# Tuning a minibinder against a tail assembly chaperone

The target is a tail assembly chaperone, or possibly one domain of it: MAARKTANPIAAEALSLNIAFVFEGREYSAPPTSEWSIDALEAFENGRILAMLRLILSDEDFSAFRSRHNKVAELNAFITAMQKAQGIAGN

The starting design is an 87-residue minibinder: SEEEEAFEIILAMLQFMYNALKQQAENNGGNVDKEVVRILIKVAKRQIKEAEEEAEELDDDDEEEIEEFRELIADLEELIRKLEELA

Modelled complex:
Amino acid sequence: MAARKTANPIAAEALSLNIAFVFEGREYSAPPTSEWSIDALEAFENGRILAMLRLILSDEDFSAFRSRHNKVAELNAFITAMQKAQGIAGN
Amino acid sequence: SEEEEAFEIILAMLQFMYNALKQQAENNGGNVDKEVVRILIKVAKRQIKEAEEEAEELDDDDEEEIEEFRELIADLEELIRKLEELA
């Protein structure tokens, strides 16, 4: 089930909406970081970045990413795009 | 190298989470979750140690790759300082 989403990260945080972003021509969305599960944090603590993303993204978005991108550099760029969408690239 | 890119991914995610915590504290006037801060610092310190070990294994002729690890370590150290300010 698709979650409600917005491109405005301040509004998304206040309303607990997913934050939309475009990566390589496809729209993805992720919840604000305050809504990430403890399981996702544990995956990150254990260095399992793809497992963390699977817990953050919808099944549809994760499958779309994995089917279109299989290089480590693409994963790095995806995380950067997600970070920028959440309004956190700057200090 | 693919190993440098793996470190960059973890750095990117650490920066992501730091800025989100900072924004929450600024927007809500609330405390940050100190357990999350502690975990991020733990991950960052582990990454520094692993990056130092990788750089030590490189041939002296690999100057570009050594510099890339040095820059990664500096970024991680700065991030730890910022995280400590939140705690």

The site is mostly helical. It includes a hydrophobic patch formed by target W36, F44, I49, M52 and I79, with polar target residues such as T33, E45, N76 and Q83 around it. The binder lays its first helix across this patch, while its second helix meets target L41, F44 and E45.

All structures and effects here come from structure prediction, with no binding measured. Each trial is compared with the incumbent, the best design so far, and mutated positions always belong to the binder.

## Trial 1: Q to L at position 24, I to M at position 39

Problem: What follows from one mutation in each interface helix?

Solution: The pair is predicted to be damaging. In the incumbent, Q24 only grazes the target, while I39 rests against target L41 and E45. The mutant cannot be placed reliably, so neither mutation can be singled out.

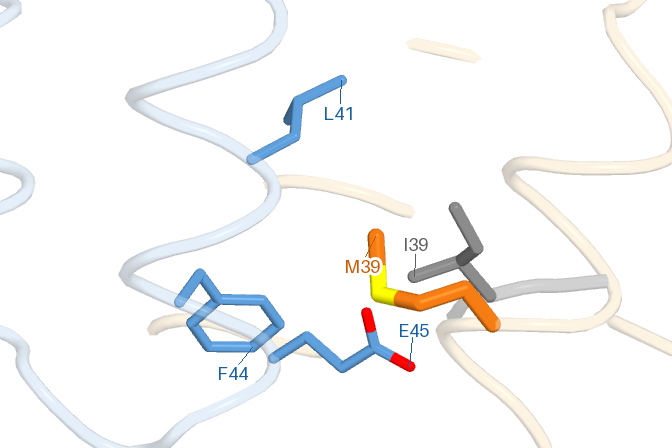
I to M at position 39 near target L41, F44 and E45, with the old side chain gray, the new one orange and target residues blue. Throughout, dashed lines are the polar contacts of just the one model drawn; a bond that most other predictions lack is treated as absent in the text.

## Trial 2: E to D at position 5, N to R at position 27

Problem: How does the first helix take a shorter acid and a new positive charge?

Solution: The modelled interaction gets stronger, and both mutations enter the incumbent. D5 keeps target V72 but leaves A73. R27 forms a salt bridge with target E13, where N27 had no steady partner. That bridge may help, though neither mutation is tested alone.

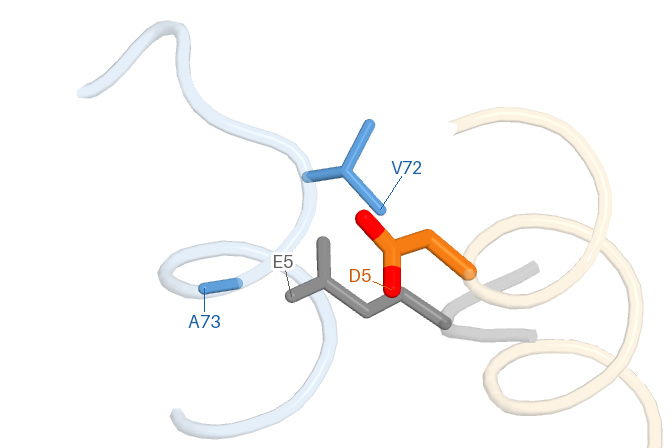
E to D at position 5, with target V72 and A73.

## Trial 3: I to F at position 10

Problem: What does an aromatic ring do here?

Solution: Computed binding goes up, and F10 is carried forward. It retains the contacts of I10 with target F44 and I49 and also reaches G47. Glycine has no side chain, which probably leaves room for the broad ring.

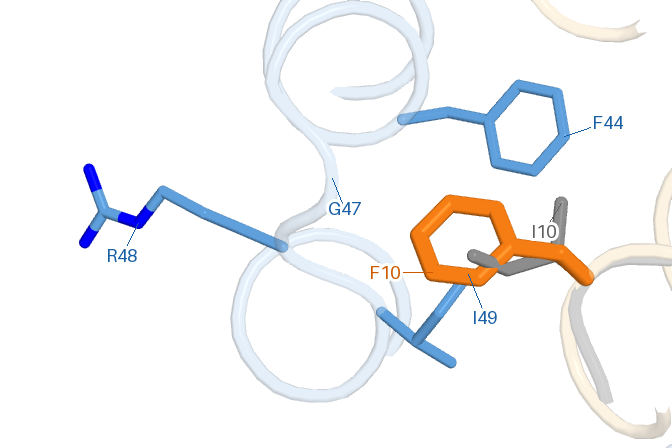
I to F at position 10, with target F44, G47, R48 and I49.

## Trial 4: M to I at position 13, L to V at position 14

Problem: How do two beta-branched residues fare?

Solution: The calculation disfavors them. Binder M13 reaches target W36, F44, M52 and I79; I13 gains I49 but loses W36 and I79. V14 still meets target F44. Flexible methionine may fit this patch better, although valine could share the blame.

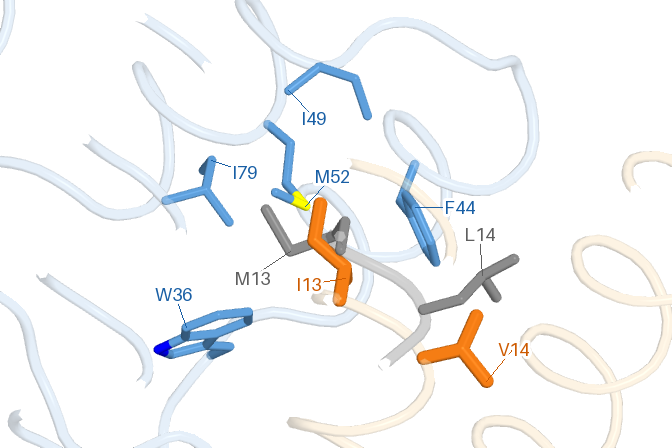
M to I at position 13 and L to V at position 14, with target W36, F44, I49, M52 and I79.

## Trial 5: A to G at position 12

Problem: What is the effect of removing one methyl group?

Solution: Computed binding drops sharply. A12 brushes target N76, I79 and Q83, and G12 brushes only Q83. Binder F16 also loses a backbone hydrogen bond to target Q83. Glycine might loosen the helix, but these small changes hardly explain so large a fall.

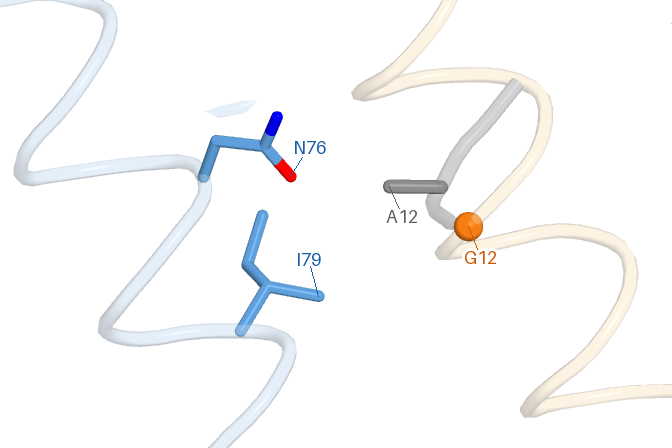
A to G at position 12, with target N76 and I79.

## Trial 6: A to S at position 12, A to T at position 20

Problem: What happens when two alanines give way to hydroxyl-bearing residues?

Solution: The change is predicted to be severely damaging, and the complex becomes uncertain. A12 lies near target I79, and A20 sits against target T33. Either spot may lack room for a larger, polar group.

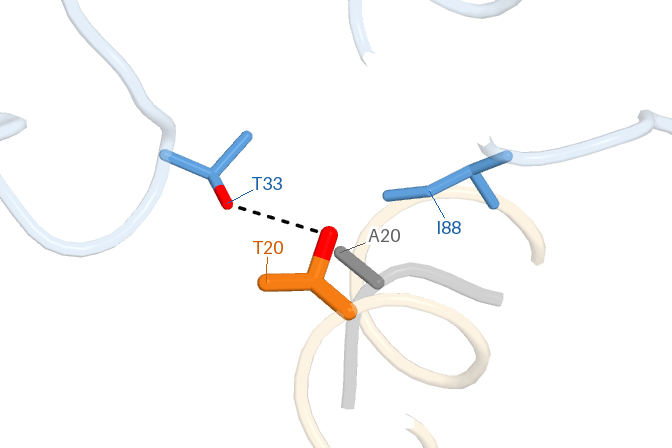
A to T at position 20, with target T33 and I88.

## Trial 7: Q to K at position 23

Problem: How does lysine compare with glutamine?

Solution: It is predicted to be tolerated, with no clear gain, so Q23 stays. K23 keeps the contact with target I88 but gives up a hydrogen bond to the target G87 backbone, suggesting that this bond is dispensable.

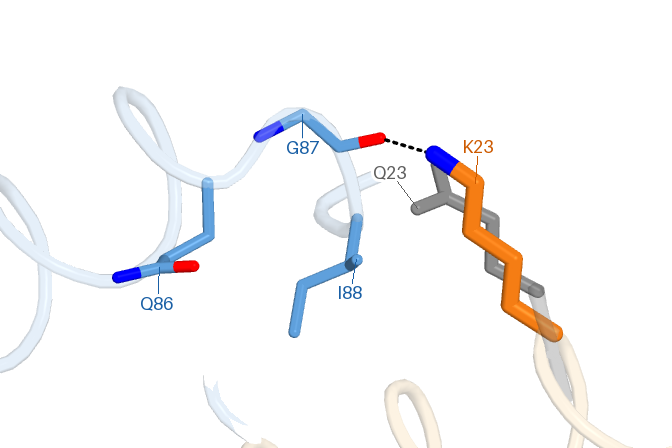
Q to K at position 23, with target Q86, G87 and I88.

## Trial 8: F to W at position 16, K to R at position 42

Problem: What comes of enlarging two residues within their chemical classes?

Solution: The calculation strongly disfavors the pair and finds no trustworthy binding arrangement. F16 nestles among target residues including W36, M82, Q83 and Q86, while K42 forms a salt bridge with target E45. Tryptophan may overfill its space, but the effect of arginine cannot be separated.

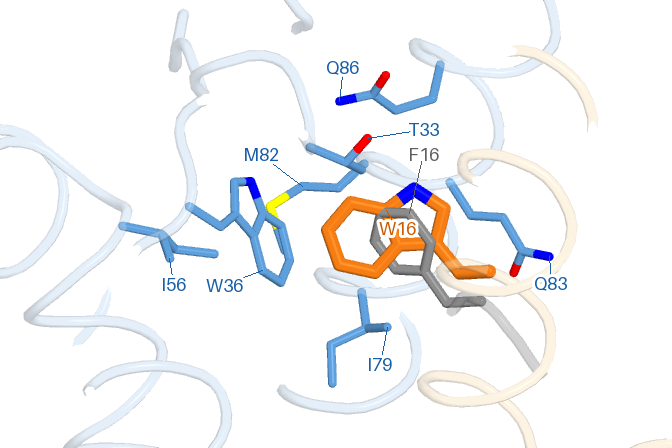
F to W at position 16, with target residues including W36, M82, Q83 and Q86.

## Trial 9: Q to K at position 15

Problem: What does a positive charge do midway along the first helix?

Solution: The modelled interaction gets weaker. K15 leans more fully on target Q83 than Q15 does, but binder F16 loses its backbone hydrogen bond to Q83 and its contact with target T33. Lysine may nudge its neighbor out of place.

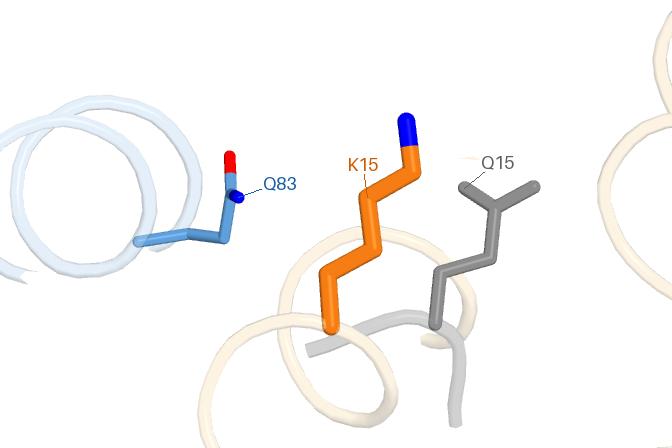
Q to K at position 15, with target Q83.

## Trial 10: A to G at position 20, Q to K at position 23

Problem: How does K23 fare alongside a glycine?

Solution: Computed binding rises greatly, and this design becomes the incumbent. G20 only skims target T33, where A20 pressed against it. K23 hydrogen-bonds to the target Q86 backbone and touches G90. Farther away, binder D5 gains a hydrogen bond to target N76, and binder E2 reaches target V72.

Since K23 alone was neutral on the same incumbent, the gain points to G20, alone or together with lysine. Removing the methyl group plausibly lets the helix settle differently.

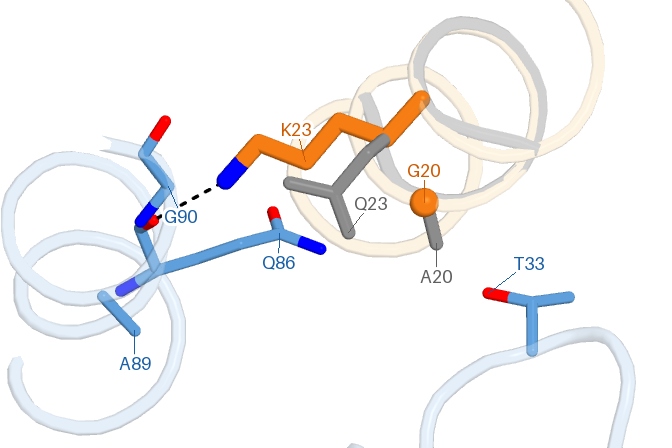
A to G at position 20 and Q to K at position 23, with the old binder laid onto the new pose beside target T33, Q86, A89 and G90.

## Trial 11: D to N at position 5, G to N at position 20

Problem: What do two asparagines bring?

Solution: The modelled interaction gets much weaker. N20 makes new hydrogen bonds to target T33, but binder M17 loses its backbone bond to that residue, and N5 lacks the bond of D5 to target N76. Either mutation could be responsible, and new hydrogen bonds evidently guarantee no gain.

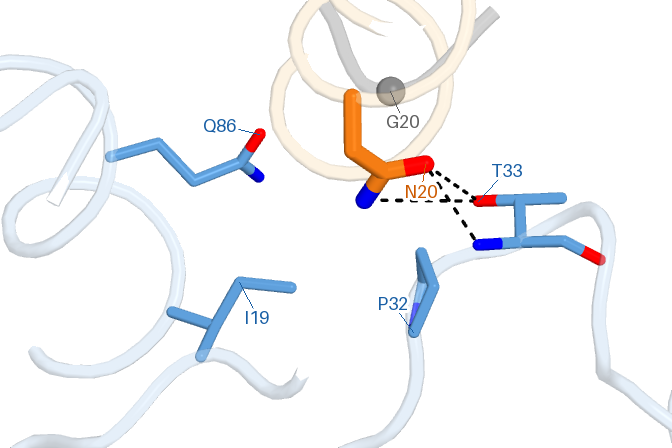
G to N at position 20, with target I19, P32, T33 and Q86.

## Trial 12: A to G at position 12

Problem: How does this mutation behave in the present incumbent?

Solution: Computed binding is essentially unchanged, and A12 stays. G12 still skirts target I79 and Q83, losing only a faint contact with T80. The contrast with trial 5 suggests that the cost of glycine depends on the rest of the design.

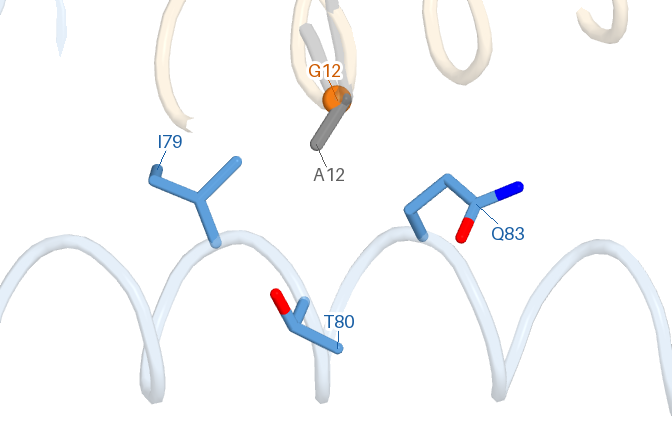
A to G at position 12, with target I79, T80 and Q83.

## Trial 13: Q to N at position 15, R to K at position 27

Problem: What is the effect of two conservative shortenings?

Solution: They are predicted to be tolerated, and the incumbent stands. N15 keeps the contact with target Q83. R27 now merely brushes target L17, its earlier salt bridge gone, so K27 probably loses little by having no steady partner.

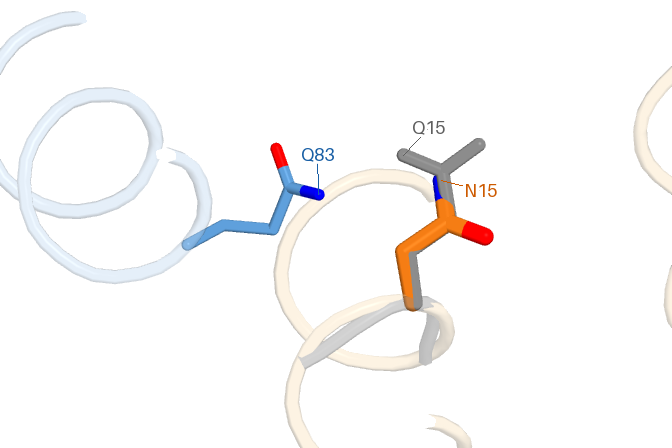
Q to N at position 15, with target Q83.

## Trial 14: F to R at position 10, A to R at position 12

Problem: How does the first helix take two arginines?

Solution: They are heavily disfavored by the calculation, which cannot settle on a complex. Charges replace both the ring covering target F44, G47 and I49 and the small residue beside target I79. Either would likely suit these greasy surroundings poorly.

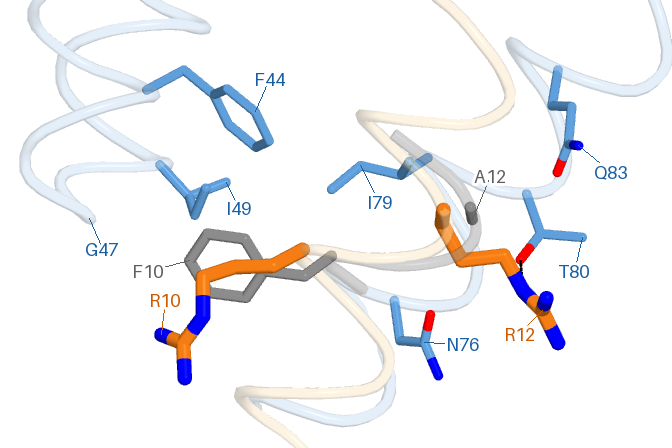
F to R at position 10 and A to R at position 12, with target residues including F44, I49, I79 and Q83.

## Trial 15: L to M at position 14, K to P at position 42

Problem: What follows from a methionine in the first helix and a proline in the second?

Solution: Computed binding goes far down, leaving no dependable model. Proline cannot replace the salt bridge of K42 to target E45 and tends to break helices. It is the likelier culprit, though M14 also alters a contact with target F44.

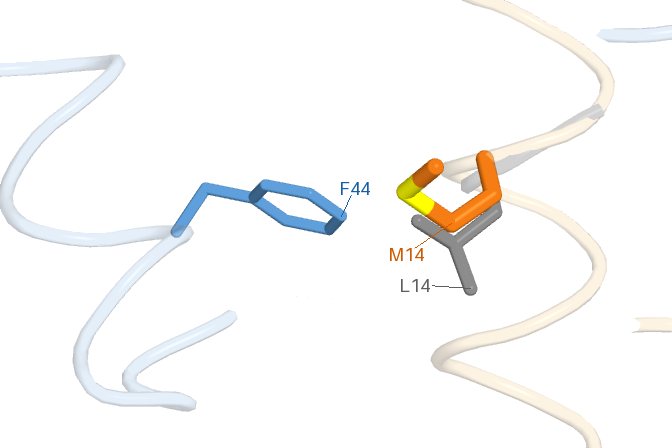
L to M at position 14, with target F44.

## Trial 16: N to D at position 19

Problem: What happens when an amide becomes an acid?

Solution: The mutation is predicted to be damaging. Binder D19 trades a contact with target Q86 for a hydrogen bond to Q83. Meanwhile, binder D5 loses target N76 and binder E2 loses target V72, so the new bond may shift the whole helix.

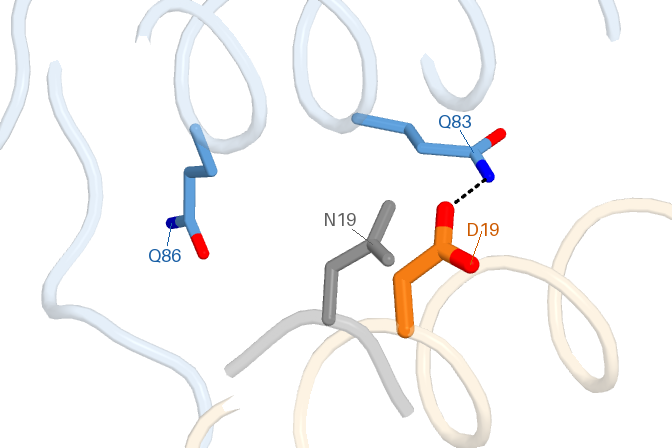
N to D at position 19, with target Q83 and Q86.

## Trial 17: L to F at position 14

Problem: What does an aromatic ring do at this position?

Solution: The modelled interaction gets far weaker, and L14 stays. F14 still meets target F44, but binder E2 and D5 lose their contacts with target V72 and N76, respectively. The bulkier ring may lever the helix out of position.

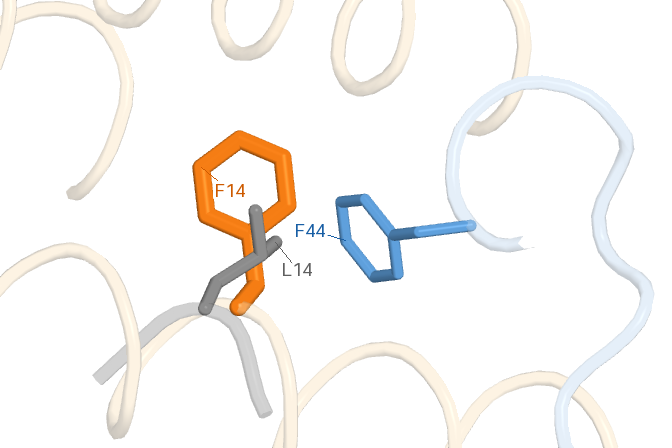
L to F at position 14, with target F44.

## What this target wants from a binder

The best design comes from trial 10. It carries D5, F10, G20, K23 and R27, and its predicted binding is far stronger than that of the start: SEEEDAFEIFLAMLQFMYNGLKKQAERNGGNVDKEVVRILIKVAKRQIKEAEEEAEELDDDDEEEIEEFRELIADLEELIRKLEELA

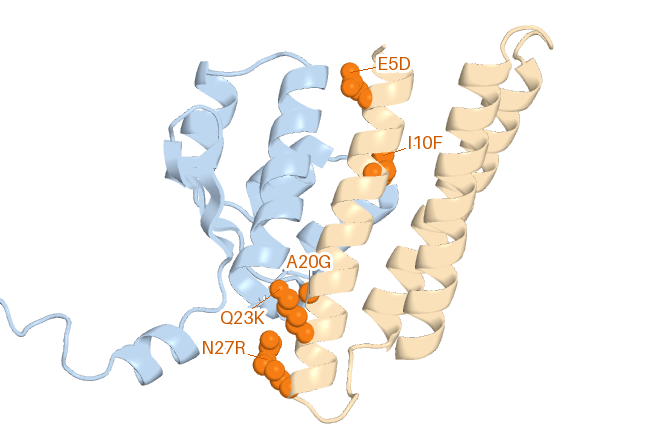
The final complex, with the target pale blue, the binder pale orange and side chains that differ from the start as orange spheres.

The predictions favor a closely fitted hydrophobic face on the first helix. Binder F10 covers target F44, G47 and I49; flexible M13 spans target W36, F44, M52, I79 and M82; medium-sized L14 meets target F44; and F16 lies between target W36 and Q83. Binder I9, M17, L40 and V43 extend this surface, though they are never varied.

The calculations also favor little bulk at binder position 12 and, with K23 present, glycine at position 20 beside target T33. Polar contacts line the edges: binder D5 and E8 with target N76, K23 with the target Q86 backbone, and K42 and R46 with target E45.

The clearest changes to avoid, each disfavored alone, are phenylalanine at position 14, lysine at 15 and aspartate at 19. Larger residues at 12, 16 or 20, arginine at 10 and proline at 42 are also suspect, although each is tested only in a pair.